# Tuning an antibody against an archaeal UPF0147 protein

The target is UPF0147 protein KGY66_07345 from a Thermoplasmatota archaeon: MTDVDEKLKDVCKLMDEIKEDNSIPRNIREGADECNELLLESNDELDVRIASSIFKLQDLADDPNIPLHGRTLIWNVISKLESIKEEESS

The starting antibody Fv, our first working design, is: VH: EVQLQQSGPELVKPGASVKMSCKASGYIFTLLDMHWVKQKPGQGLEWIGYIDPSNGETKYNEKFKGKATLTSDKSSSTAYMELSSLTSEDSAVYYCARGKSWKYWGQGTLVTVSA VL: DIVMTQSPATLSVTPGDRVSLSCRASQSIGLNLHWYRQKSHESPRLLIKYADLRDSGIPSRFSGSGSGSDFTLSINSVEPEDVGVYYCQNTNQLPWTFGSGTKLEIK

Predicted complex (target, then binder):
């Protein structure tokens, strides 16, 4: 078990708040679930997986139907992914 | 919606070969490895191997080397498994599943080897 | 090859019971352990991934715990729809291996 896998798993747990919140539109909840799968299971390199997830999450945060608390959760996830990226590039 | 649609059941004779398919939709086919699993009637699950659709790279369980051949076609988003030199031990349901934690499985392809 | 040992082989319960299913790996697999339920004539369904992450759409009565070589799937109030065979799966190293399953049935 690597330290980075633990960090990614922790990010996925935070994203579970989006996936489990019925006040957030279904397309956004499904998009968050897709990001979890990309982070954990894609055959791309770690930096590509993180970048792709951030890009997708930014699109979800820009959805006009997303409530404020959902957008806040998405930006918290993005912030943690940026932190993981910085830690692993040094 | 992610779907993995497998080809229909096969009734074949010993010594023959069979090639089955798993058509993927609802995601980018090349992003995730495609795995194959065997389940004999009333028994557990056995991992056969995987293919990376982006480059065609395969890995096999040693038990299935020489028995199973995995291929894929990016243009049709379809993975294939060929089983050769069939015996009654190959009678099973064969599943495709994508990724590492298999949220999405095909519906299974029943292979029956009968003299 | 990593051997996955599940116990018990069969578990007969009454709806509402709290149950625990055990899965042990022959060597450490970290958190690379997934749980599936298979109902008769169906494909397996992912319940818990990476030891304790519940897959989306899975009822909260399902939870996973453990790490290394000793893992548990818990159902805090069994429902009739939970009947089936439960499998654990190692994905720490190739070949990927499954336990032999725990059959859950209602008395």

The site is mostly helical and highly charged, with basic K9 and K13, acidic D33, E37 and E41, nonpolar L38 and L40, and a loop carrying S42 and N43. Target residues have no prefix, while H: and L: mark the antibody's heavy and light chains, each numbered sequentially. Every structure here is modeled, and every verdict on binding is computed rather than measured.

## 1. H:L32Y + L:L53D

H:L32 rests against E41, and L:L53 against K9 and K13. What happens when they become tyrosine and aspartate? The variant scores far below the working design. No reliable pose emerges, and this pairing alone cannot show which mutation is responsible.

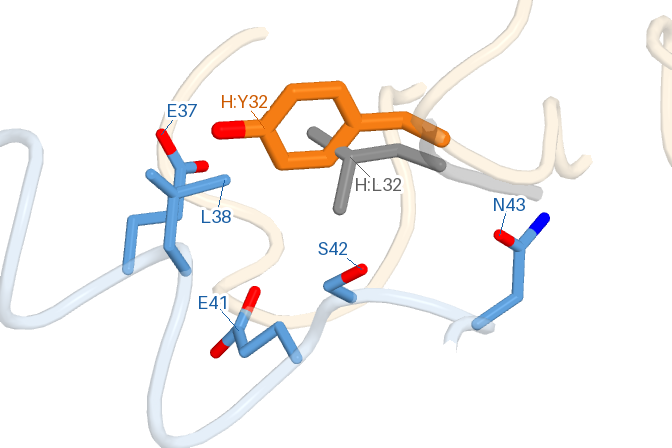
H:L32Y overlaid on the earlier pose near E41 and S42, with the old side chain gray, the new one orange and target residues blue. Dashes in these pictures mark polar contacts in a single prediction; the text counts only contacts that most of the models share.

## 2. H:D33S

H:D33, in CDR-H1, hydrogen-bonds to N43. How does serine compare? Predicted binding is essentially unchanged, and aspartate stays. Serine makes the bond too, suggesting that the charge is dispensable.

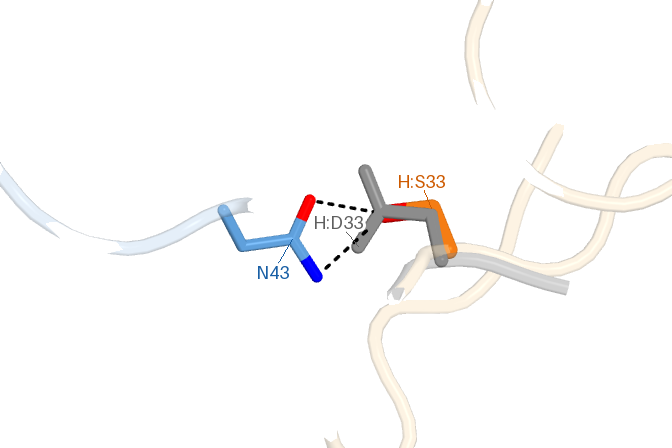
H:D33S beside target N43.

## 3. H:D33Q

What if a longer glutamine replaces that same partner of N43? The variant scores about level and is set aside. Glutamine only grazes N43, so this hydrogen bond seems to contribute little.

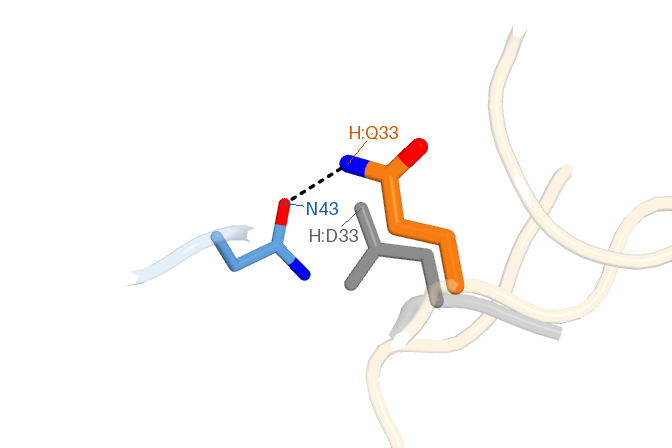
H:D33Q beside target N43.

## 4. L:Y50R

L:Y50, in CDR-L2, lies against K9 and L40, hydrogen-bonding to E41 and, through its backbone, to K9. How does arginine fare? Predicted binding is weaker, and the pose is uncertain. A flexible cation beside K9 probably substitutes poorly for the ring.

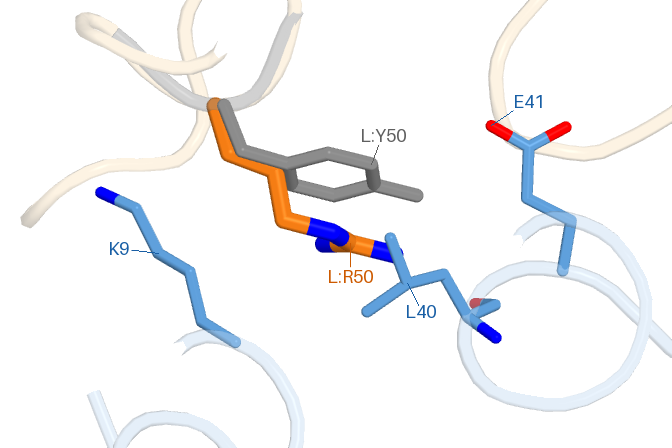
L:Y50R overlaid on the earlier pose, with K9, L40 and E41.

## 5. L:D52L + L:S56K

In CDR-L2, L:D52 forms salt bridges with K9 and K13, while L:S56 brushes K19 and D33. What do leucine and lysine bring? The pair underperforms badly in silico and yields no dependable pose. Losing the salt bridges is a plausible cause, though a lysine near K19 could also contribute.

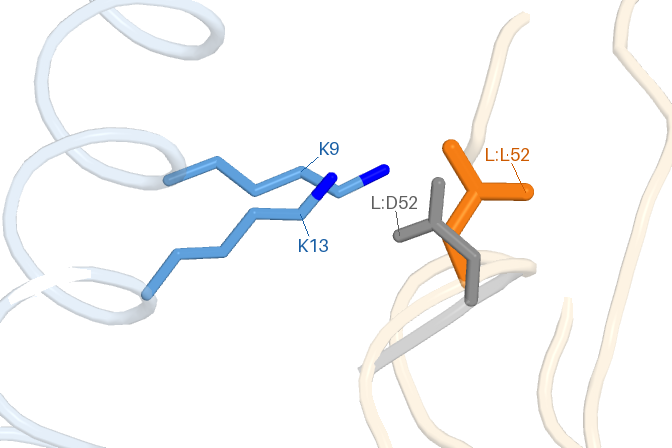
L:D52L overlaid on the earlier pose, with K9 and K13.

## 6. H:D52V + L:A51N

H:D52, in CDR-H2, hydrogen-bonds to N43, and L:A51 just reaches K9. Do valine and asparagine shift the balance? Predicted binding holds steady, and neither is kept. Both make only marginal contact with those partners, so this bond to N43 also looks expendable.

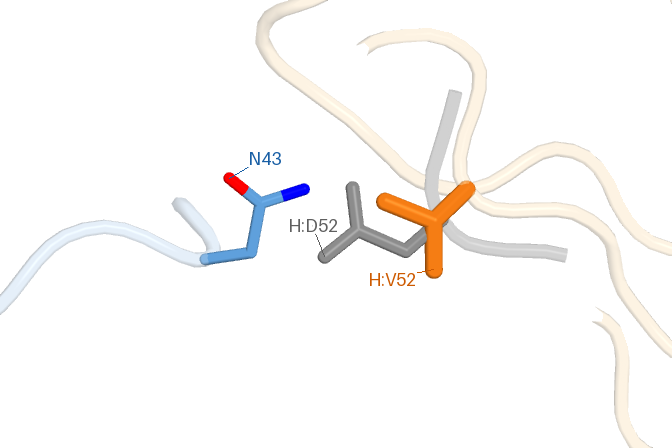
H:D52V beside target N43.

## 7. L:L31E

L:L31, in CDR-L1, leans on M1. What does a charged glutamate do here? The variant scores about the same and is not adopted. Glutamate touches and hydrogen-bonds to N22, but the antibody sits in a different pose, so this says little about the original contact.

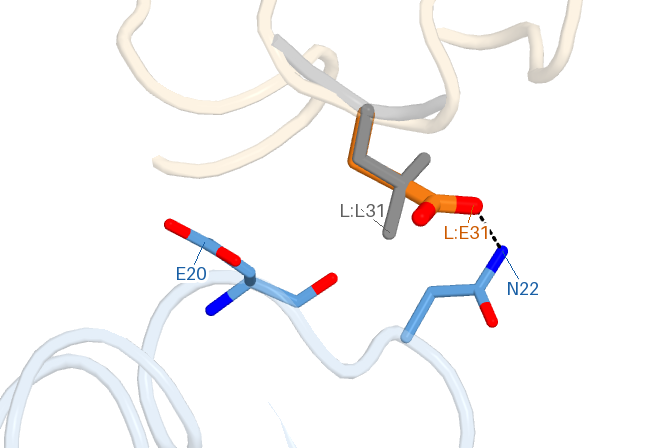
L:L31E near E20 and N22, with the old binder overlaid on the new pose.

## 8. H:L31N

H:L31 contacts L38 and shares a backbone-to-backbone hydrogen bond with N43. Does a polar asparagine matter? Predicted binding is about the same, so leucine remains. Asparagine merely skims L38, S42 and N43, which suggests that the leucine side chain adds little.

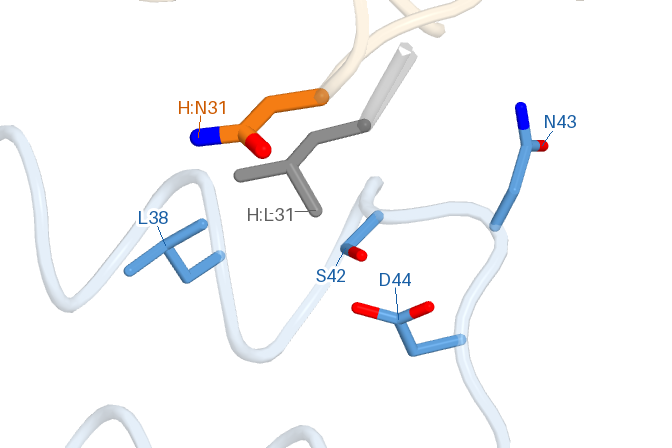
H:L31N with target L38, S42, N43 and D44.

## 9. H:L32N + H:D52N

H:L32 sits against E41, and H:D52 bonds to N43. What follows if both become asparagine? The variant roughly ties with the working design, which stands.

H:N32 hydrogen-bonds to the E41 backbone, while H:N52 hardly reaches N43. Elsewhere, H:K103 gains salt bridges with D33 and E37, and H:Y104 bonds to E37, but L:Y50 loses its bond to E41. The gains and losses may cancel.

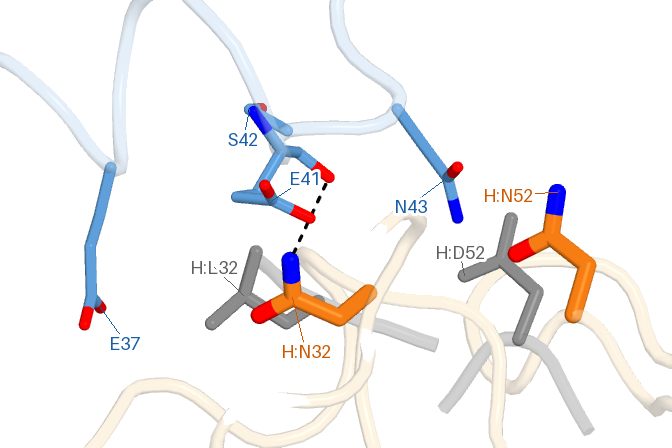
H:L32N + H:D52N with target E37, E41, S42 and N43.

## 10. H:D33N + H:K103R

H:D33 bonds to N43, whereas H:K103, in CDR-H3, has no lasting target contact. How do asparagine and arginine compare? Predicted binding is improved, and both mutations enter the working design.

H:N33 keeps the bond to N43, H:R103 forms a salt bridge with D33 despite lying near the positive K19, and H:L32 gains contact with L38. Arginine's broad guanidinium group may engage the acid more readily than lysine does, although this variant cannot separate the mutations.

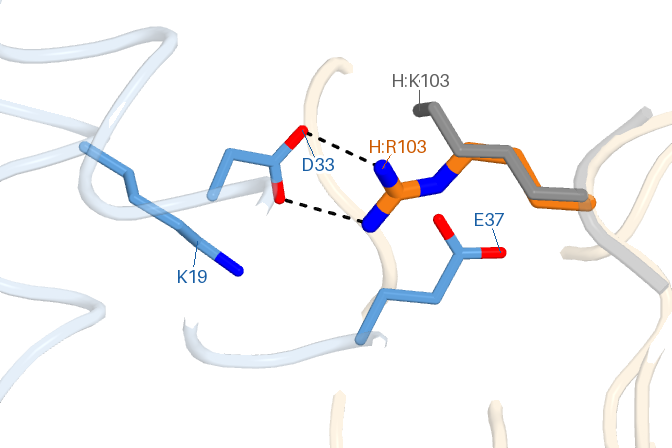
H:K103R with target K19, D33 and E37.

## 11. H:G99L

H:G99, in CDR-H3, makes only faint contact with E41. What comes of adding a leucine side chain? Predicted binding is sharply reduced, with no trustworthy pose. The loop may lack room for it, or may need a backbone shape that glycine permits.

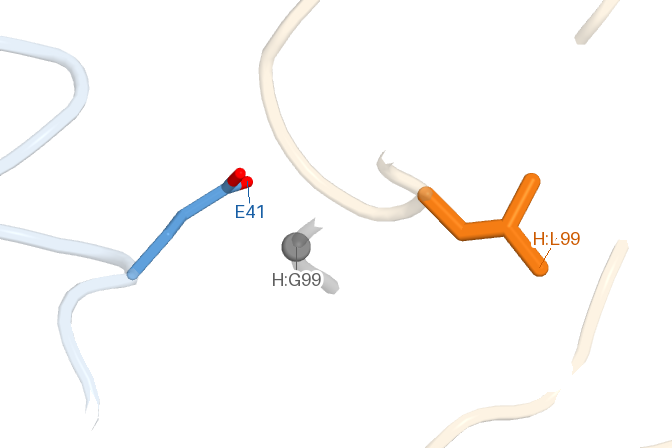
H:G99L overlaid on the earlier pose beside E41.

## 12. L:L31V

L:L31 now touches M1 and K9. What about the shorter valine? This variant outperforms the working design in silico and replaces it. Valine settles against E6 and K9, where its compact, branched shape may fit the helix surface more closely.

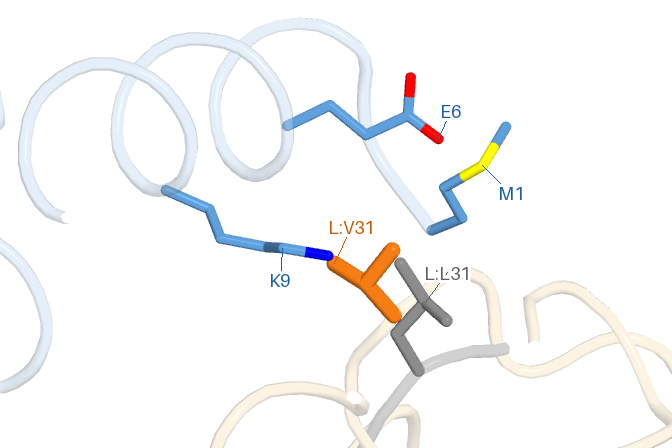
L:L31V with target M1, E6 and K9.

## 13. H:R103K

H:R103 pairs with D33 and lies near K19. What if lysine returns while H:N33 stays? The variant is expected to be a weaker binder, so arginine is retained. Lysine again finds no steady partner, which supports arginine as a source of the gain in variant 10.

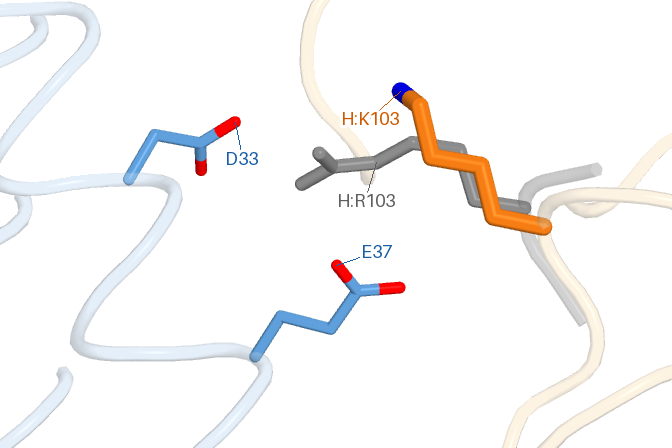
H:R103K with target D33 and E37.

## 14. H:S101G

H:S101, in CDR-H3, hydrogen-bonds to E41 through both backbone and side chain. How does glycine do? It scores far below the working design.

Glycine scarcely meets E41, and the backbone bonds from H:T30 to N43, H:L31 to S42 and H:K100 to E41 disappear too. Serine probably both grips the carboxylate and steadies the surrounding loops.

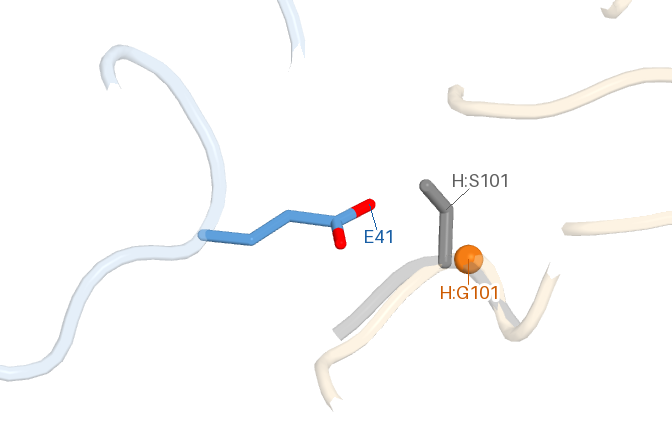
H:S101G beside target E41.

## 15. H:L32R

H:L32 now nestles against L38 and E41. What does arginine do among the nearby acids? Predicted binding is reduced, and the mutation is dropped.

Arginine forms a salt bridge with E37 and contacts E41 and S42. However, H:K100 ends up near the like-charged R49, H:L31 loses its backbone bond to S42, and L:Y50 trades its bond to K9 for one to the L40 backbone. These shifts may outweigh the new salt bridge.

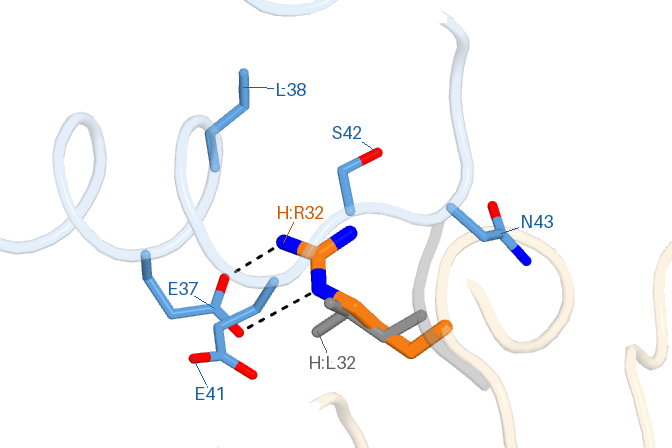
H:L32R with target E37, L38, E41 and S42.

## 16. H:L32Y

With H:L32 still against L38 and E41, what does tyrosine do on its own? Predicted binding is stronger, and the variant becomes the working design.

The ring lies against E41 and S42. H:R103 adds a salt bridge with E37 and H:K100 gains one with D5, although H:K100 loses its packing against E41 and L:Y50 its backbone bond to K9. A broad, uncharged ring may cover this spot while leaving E37 available to CDR-H3. The result points to L:L53D as the likely problem in variant 1, though the backgrounds differ.

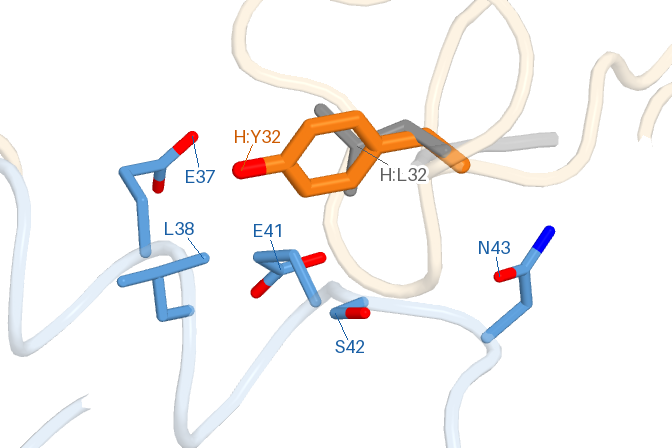
H:L32Y with target E37, L38, E41 and S42.

## What the target wants

The best design carries H:L32Y + H:D33N + H:K103R + L:L31V and scores far above the start, with a confidently modeled interface: VH: EVQLQQSGPELVKPGASVKMSCKASGYIFTLYNMHWVKQKPGQGLEWIGYIDPSNGETKYNEKFKGKATLTSDKSSSTAYMELSSLTSEDSAVYYCARGKSWRYWGQGTLVTVSA VL: DIVMTQSPATLSVTPGDRVSLSCRASQSIGVNLHWYRQKSHESPRLLIKYADLRDSGIPSRFSGSGSGSDFTLSINSVEPEDVGVYYCQNTNQLPWTFGSGTKLEIK

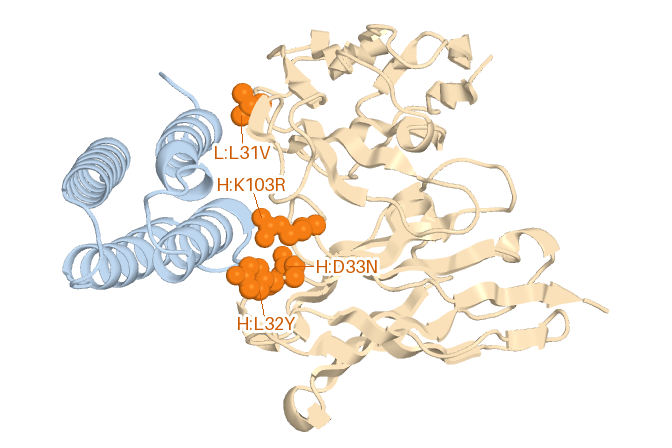
The final complex, with the target pale blue, the binder pale orange and side chains that differ from the start as orange spheres.

The predictions favor an interface centered on E41, with a small hydroxyl side chain at H:101, glycine at H:99, and tyrosines at H:32 and L:50. Around it they favor complementary charges: H:R98 and H:R103 facing the E37 and D33 patch, H:K100 near D5, and L:D52 facing K9 and K13. Nonpolar L:V31 and L:L53 flank K9. The N43 loop is held partly by the CDR-H1 backbone, and H:31, H:33 and H:52 tolerate the substitutions tried.

The predictions disfavor bulk at H:99, glycine at H:101, lysine in place of H:R103, and arginine at H:32 or L:50. Removing the acid at L:52 or adding one at L:53 also looks risky, although each appears only alongside another mutation.